# A nanobody against NIF3, mutation by mutation

Our target is NGG1p interacting factor NIF3 from an Alphaproteobacteria bacterium.

Target sequence, possibly a single domain: MSKWLDSYRVTIFVPLDALEDFILTVSPHIPAFLGTYDHVCWWSENGIEQSRKVKDGVIKRVPCARFECSLPYDEKKVTAFIETAVKPAHPWEEPVIVIQETKNLSPA

Starting nanobody, numbered sequentially along the chain: QVQLVESGGGLVRTGGSLRLSCAASGSISSKFLAKWYRQAPGLQREWIATITPSGHTYYASSVEGRFTGSRENEETVYLYLNNLEPEDTAVYYCEVVDLVTLESYWGQGTQVTVSS

Every structure and outcome here is a computer's prediction, and none is a laboratory measurement.

## CDR1 and CDR2 around the target's P91

We begin with T50→Y/H56→K, both in the binder's CDR2. T50 rests on the target's P91 and hydrogen-bonds to its backbone, while H56 lies against the target's D17. When this pair is introduced, predicted binding is greatly weakened. The model cannot place the mutant reliably. Lysine seems a natural partner for an aspartate, but tyrosine may be too large for the space beside P91.

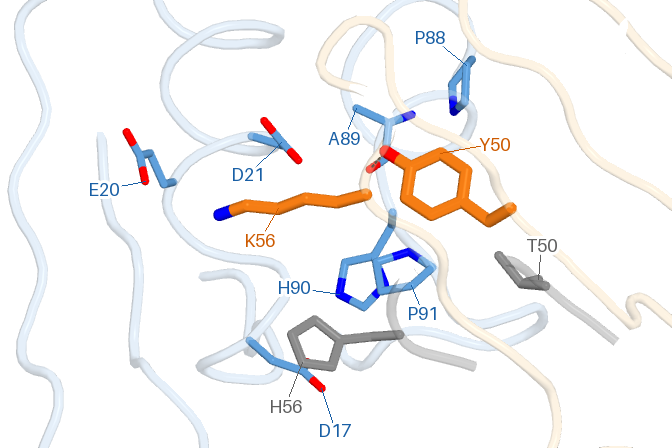
T50→Y/H56→K near target D17, H90 and P91, with old side chains gray, new ones orange and target residues blue. The close-ups each come from a single predicted structure, whose polar contacts are dashed; only those that persist from model to model count as bonds in the text.

The starting design remains the current lead, and we try L33→A/Y58→L. In CDR1, L33 touches the target's A89; in CDR2, Y58 covers the target's P15, P91 and W92. With these mutations in place, the target is predicted to be engaged less well. A33 has no steady contact, and L58 keeps the prolines but loses W92. Contacts shift elsewhere too, without making up for what is probably a loss of nonpolar surface.

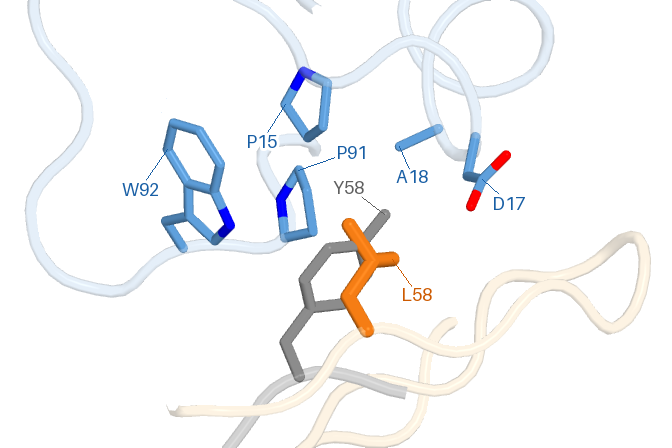
Y58→L beside target P15, P91 and W92.

Next comes K35→S/P53→K. The binder's K35 hydrogen-bonds to the backbone of the target's H90, and its P53 only grazes the target's D21. When these are applied, contact with the target should weaken sharply. No dependable arrangement emerges. Serine is probably too short to reach H90, and losing the proline may loosen CDR2.

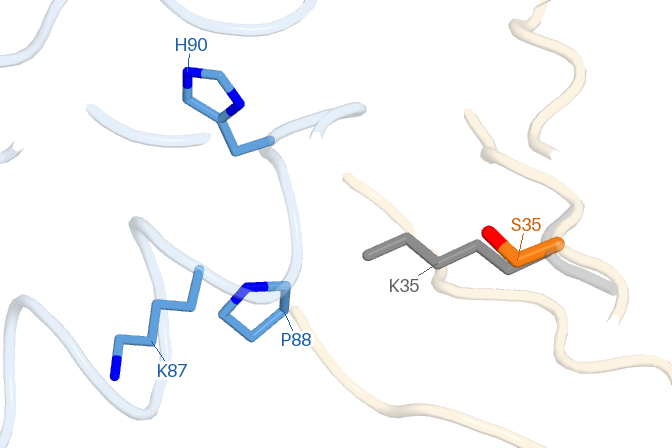
K35→S laid onto the earlier design's pose, near target K87, P88 and H90.

Now the binder is changed by L33→V/Y59→D, replacing the leucine on the target's A89 and a CDR2 tyrosine that brushes the target's K60. What follows for predicted binding is impairment. V33 loses steady contact, and D59 still only brushes K60. Binder K35 and H56 gain hydrogen bonds, but the salt bridge from binder E64 to K60 disappears. Valine's shorter reach and the extra acid could each contribute.

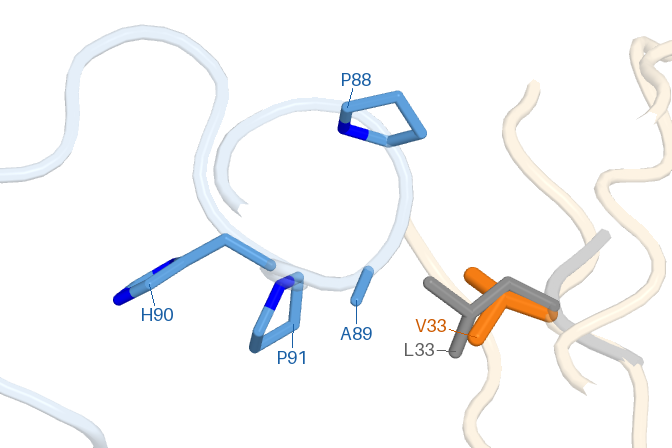
L33→V near target P88, A89, H90 and P91.

## The target helix ending at A89

Consider K35→R/V97→I. K35 supplies that bond to the target's H90, and V97, in CDR3, sits against the target's P88. When the pair enters the current lead, modelled binding is weakened. Yet R35 hydrogen-bonds to the target backbone at K87, P88 and H90, and I97 still touches P88. The contacts do not explain the decline, so extra hydrogen bonds are no guarantee.

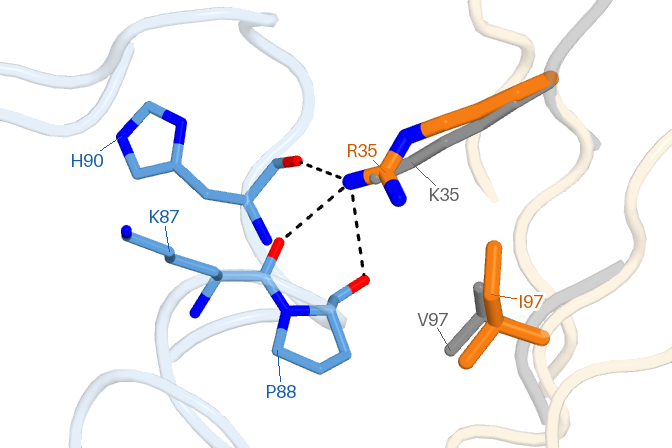
K35→R/V97→I beside target K87, P88 and H90.

In L33→I/L102→Q, we alter the contact with the target's A89 along with a CDR3 leucine nestled against the target's T25, H29 and A85. With both in place, the target is expected to be engaged worse than by the current lead. The binder's position becomes uncertain. Isoleucine branches closer to the backbone than leucine, and glutamine brings a polar amide to a site that may prefer a hydrocarbon.

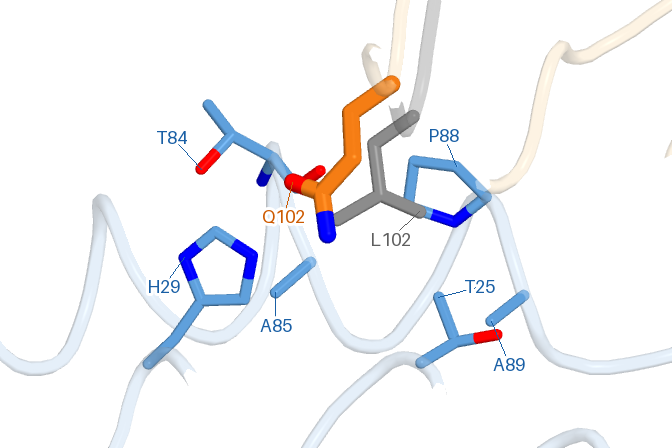
L102→Q near target T25, H29 and A85.

Then we have L33→W/P53→R, at the leucine touching the target's A89 and the proline skimming its D21. When these are applied, contact with the target should weaken. Again the model offers no trustworthy placement. Smaller, differently branched and larger residues at binder position 33 have now all accompanied losses. That suggests leucine's shape fits, although it never changes alone.

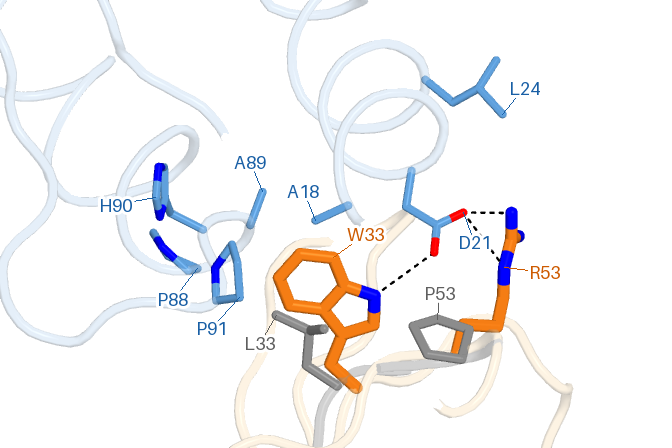
L33→W/P53→R near target D21, A89 and P91.

## The target's H90–W92 loop and its neighbours

The binder is next changed by T50→R/H56→Y, at its contacts with the target's P91 and D17. The predicted result is severe impairment, with no credible pose to inspect. Arginine, like tyrosine before it, may overfill a space that suits threonine, though Y56 could share the responsibility.

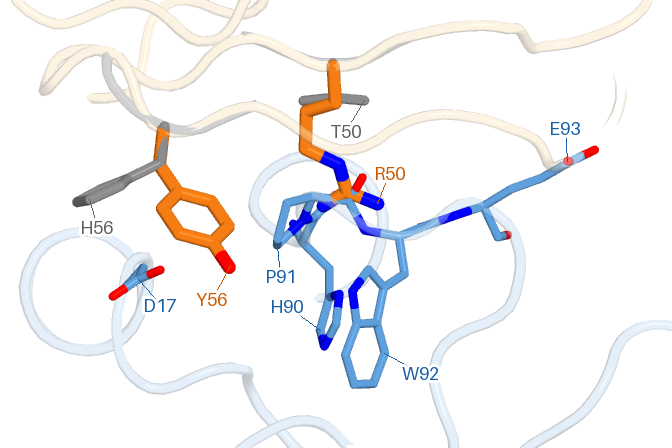
T50→R/H56→Y laid onto the earlier design's pose, near target D17, P91 and W92.

T50→I/Y58→W replaces two binder residues that meet the target's P91, with Y58 also reaching P15 and W92. When they are introduced, computed binding is greatly weakened. The complex is too uncertain to read. Isoleucine keeps threonine's branching but lacks the hydroxyl that probably bonds to P91, and tryptophan may crowd the neighbouring patch.

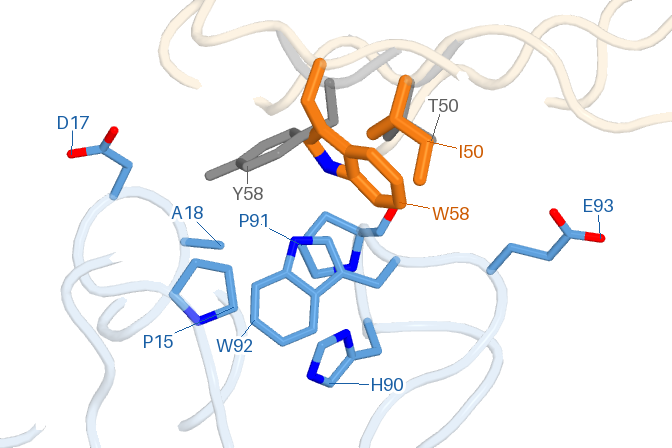
T50→I/Y58→W laid onto the earlier design's pose, near target P15, P91 and W92.

We turn to K35→Q/S54→A. K35 bonds to the target's H90 backbone, while S54, in CDR2, has only a glancing contact with the target's D17. With this pair in place, predicted engagement is far worse than in the current lead. The model settles on no convincing arrangement. Since serine, arginine and glutamine all appear in poorer mutants, position 35 may need lysine's combination of reach, charge and compact tip.

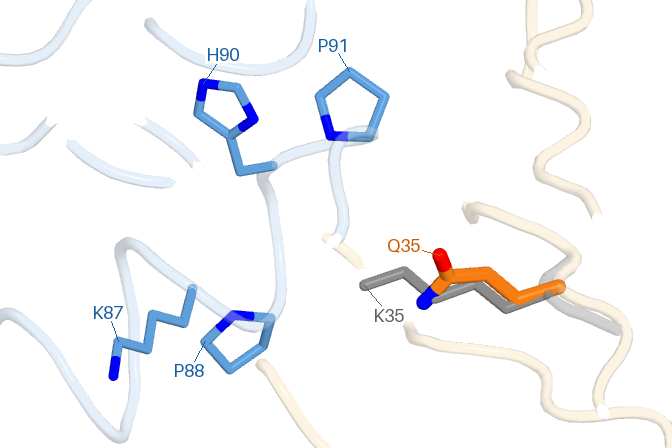
K35→Q laid onto the earlier design's pose, near target K87, P88, H90 and P91.

P53→N/Y58→K exchanges the proline near the target's D21 and the ring lying over its P15, P91 and W92. When these are applied, contact with the target should weaken drastically. The binder cannot be positioned with confidence. A charged amine is a poor chemical match for that nonpolar patch, and CDR2 may also miss the proline's rigidity.

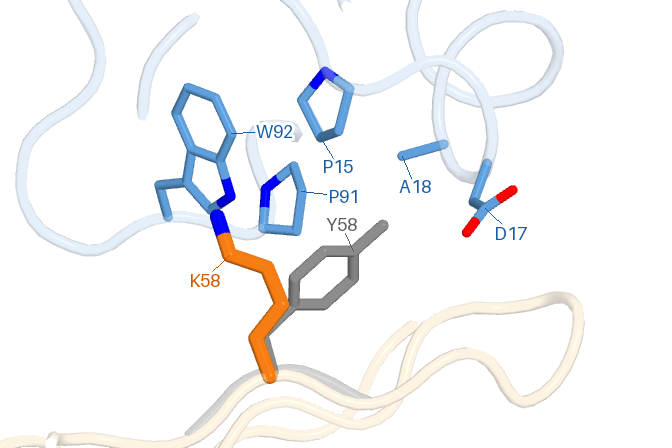
Y58→K laid onto the earlier design's pose, near target P15, P91 and W92.

## The target helix bearing D21 and T25

Now the starting design is changed by K31→R/S54→R. K31, in CDR1, forms a salt bridge with the target's D21, and S54 grazes its D17. What follows for predicted binding is enhancement, and this mutant becomes the current lead. R31 keeps the salt bridge, hydrogen-bonds to the target's T25 and the D21 backbone, and leans on L24. R54 adds its own salt bridge to D21. Arginine's broad, charged tip can serve several partners at once, which probably suits this acidic helix.

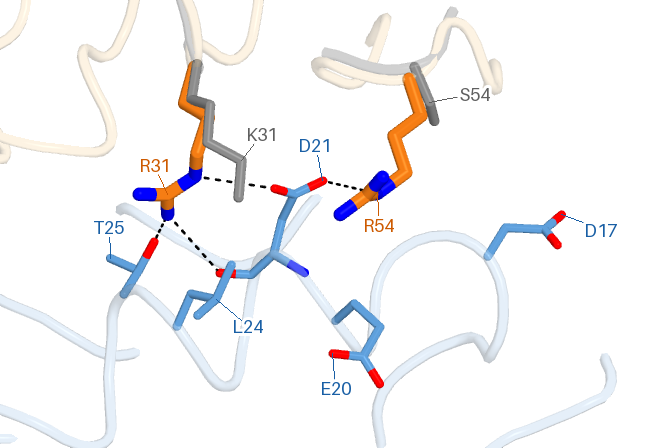
K31→R/S54→R beside target D21, L24 and T25.

On that background we try H56→Y/L102→Y. H56 touches the target's D17, and L102 touches its T25, H29 and A85. When these tyrosines are introduced, modelled binding is greatly weakened. No reliable pose remains. Either ring may be too bulky, and Y56 has already appeared in another large loss.

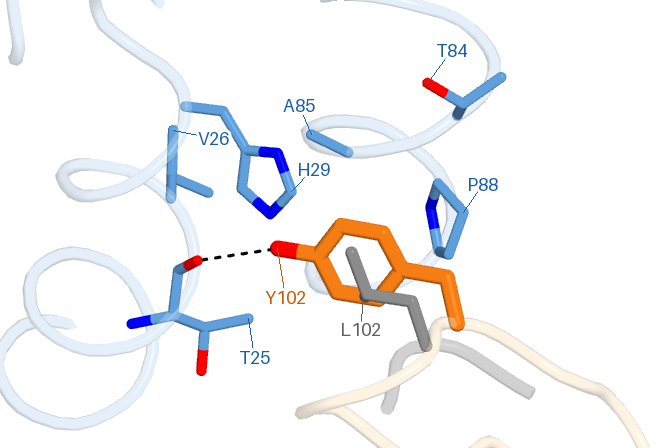
L102→Y near target T25, H29 and A85.

R54→S/Y59→K restores serine where arginine bridges to the target's D21, and replaces the tyrosine skimming its K60. With these in place, the target is predicted to be engaged about as well as by the current lead, which we keep. S54 has no steady contact and K59 stays marginal, while binder H56 gains a hydrogen bond to D17 and binder L99 meets D21. R54's salt bridge looks dispensable. That points to R31 as the main source of the earlier gain, unless K59 is compensating.

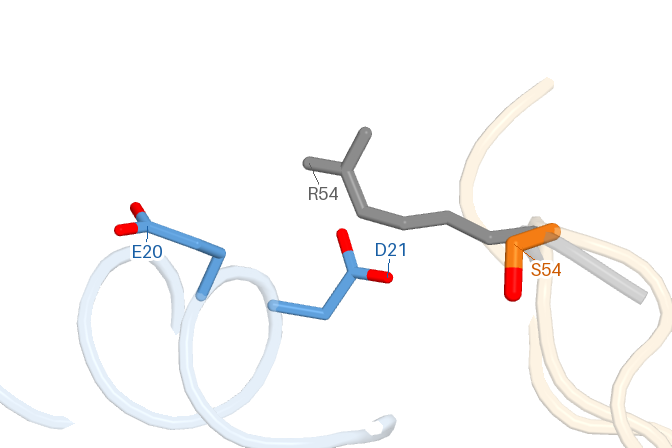
R54→S near target E20 and D21.

## The target's prolines and the binder's CDR3

Here is Y58→M/V100→T. Y58 covers the target's P15, P91 and W92, whereas V100, in CDR3, has no steady target contact. When these are applied, contact with the target should strengthen, and we carry both into a new current lead. M58 keeps the prolines and trades W92 for D17; T100 still makes no steady contact. Elsewhere, binder K35 now touches target P91, binder S61 meets target V58, and binder E46 forms a salt bridge with target K53. Flexible, unbranched methionine may let the surfaces settle together better than leucine does, but we cannot separate its effect from that of T100.

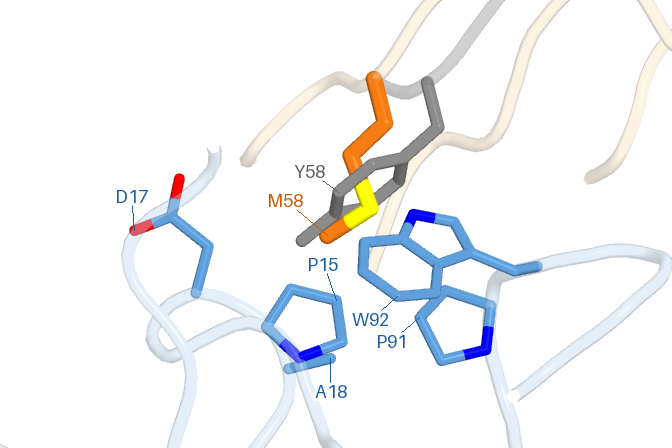
Y58→M beside target P15, D17, P91 and W92.

That lead is changed by T50→A/V97→D, at the residues meeting the target's P91 and P88. The predicted consequence is severe impairment, and the model finds no dependable placement. Alanine removes the hydroxyl, as every substitution here has removed or displaced it, while aspartate puts a charge against a nonpolar proline ring.

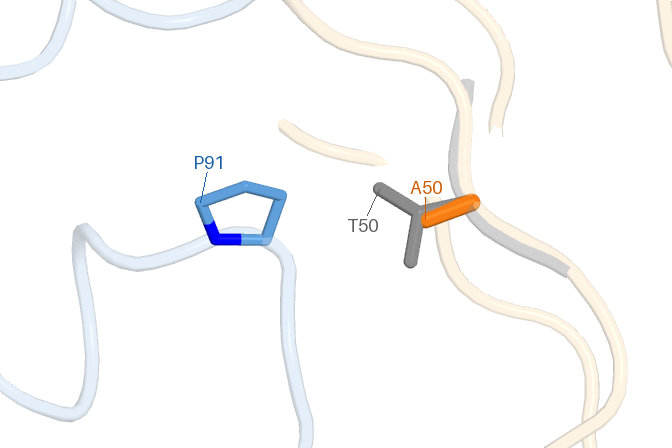
T50→A laid onto the earlier design's pose, near target P91.

With R54→G/L102→D, we replace a salt bridge to the target's D21 and the leucine against its T25, H29 and A85. When these are introduced, predicted binding is greatly weakened. The pose is again unresolved. Because serine was tolerated at position 54, burying an aspartate at 102 is the likelier cause, though glycine could also loosen CDR2.

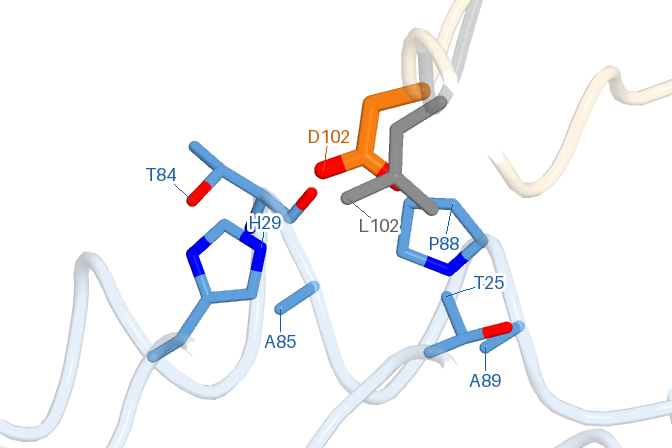
L102→D laid onto the earlier design's pose, near target T25, H29 and A85.

## What this target wants

Our best design carries K31→R/S54→R/Y58→M/V100→T. It is predicted to bind far better than the starting nanobody, with moderate confidence in the modelled interface.

Final sequence: QVQLVESGGGLVRTGGSLRLSCAASGSISSRFLAKWYRQAPGLQREWIATITPRGHTMYASSVEGRFTGSRENEETVYLYLNNLEPEDTAVYYCEVVDLTTLESYWGQGTQVTVSS

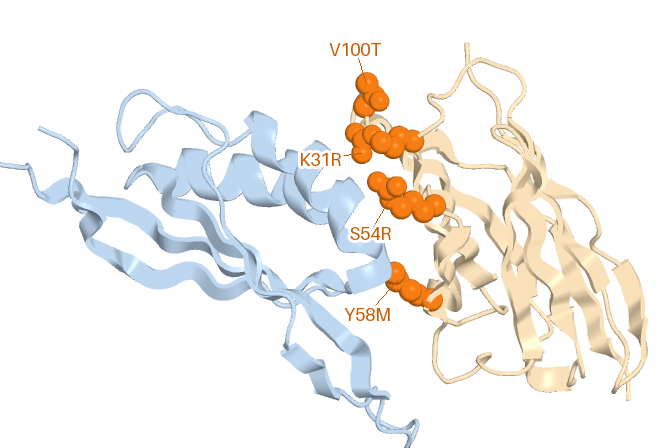
The whole final complex, with the target pale blue, the binder pale orange and side chains that differ from the start as orange spheres.

Every mutant carries paired mutations, so preferences at single positions remain inferences. Along the target's D21 and T25, the predictions favor arginine at binder position 31, with another at 54 apparently optional. Around the target's H90 and P91, they favor lysine at 35 and threonine at 50, both hydrogen-bonding to the backbone.

For nonpolar contacts, they favor binder M58 over the target's P15 and P91, L33 on A89, V97 on P88, and L102 against T25, H29 and A85. They also support keeping binder P53 and H56. Binder L99, on the target's T25 and A89, and the framework salt bridges from E46 and E64 to the target's K53 and K60 persist in the final model but go untested.

The predictions argue against placing charges on the nonpolar patches, adding large rings at binder positions 33, 50, 56 or 102, and giving up the side chains that reach the target's H90 and P91 backbone.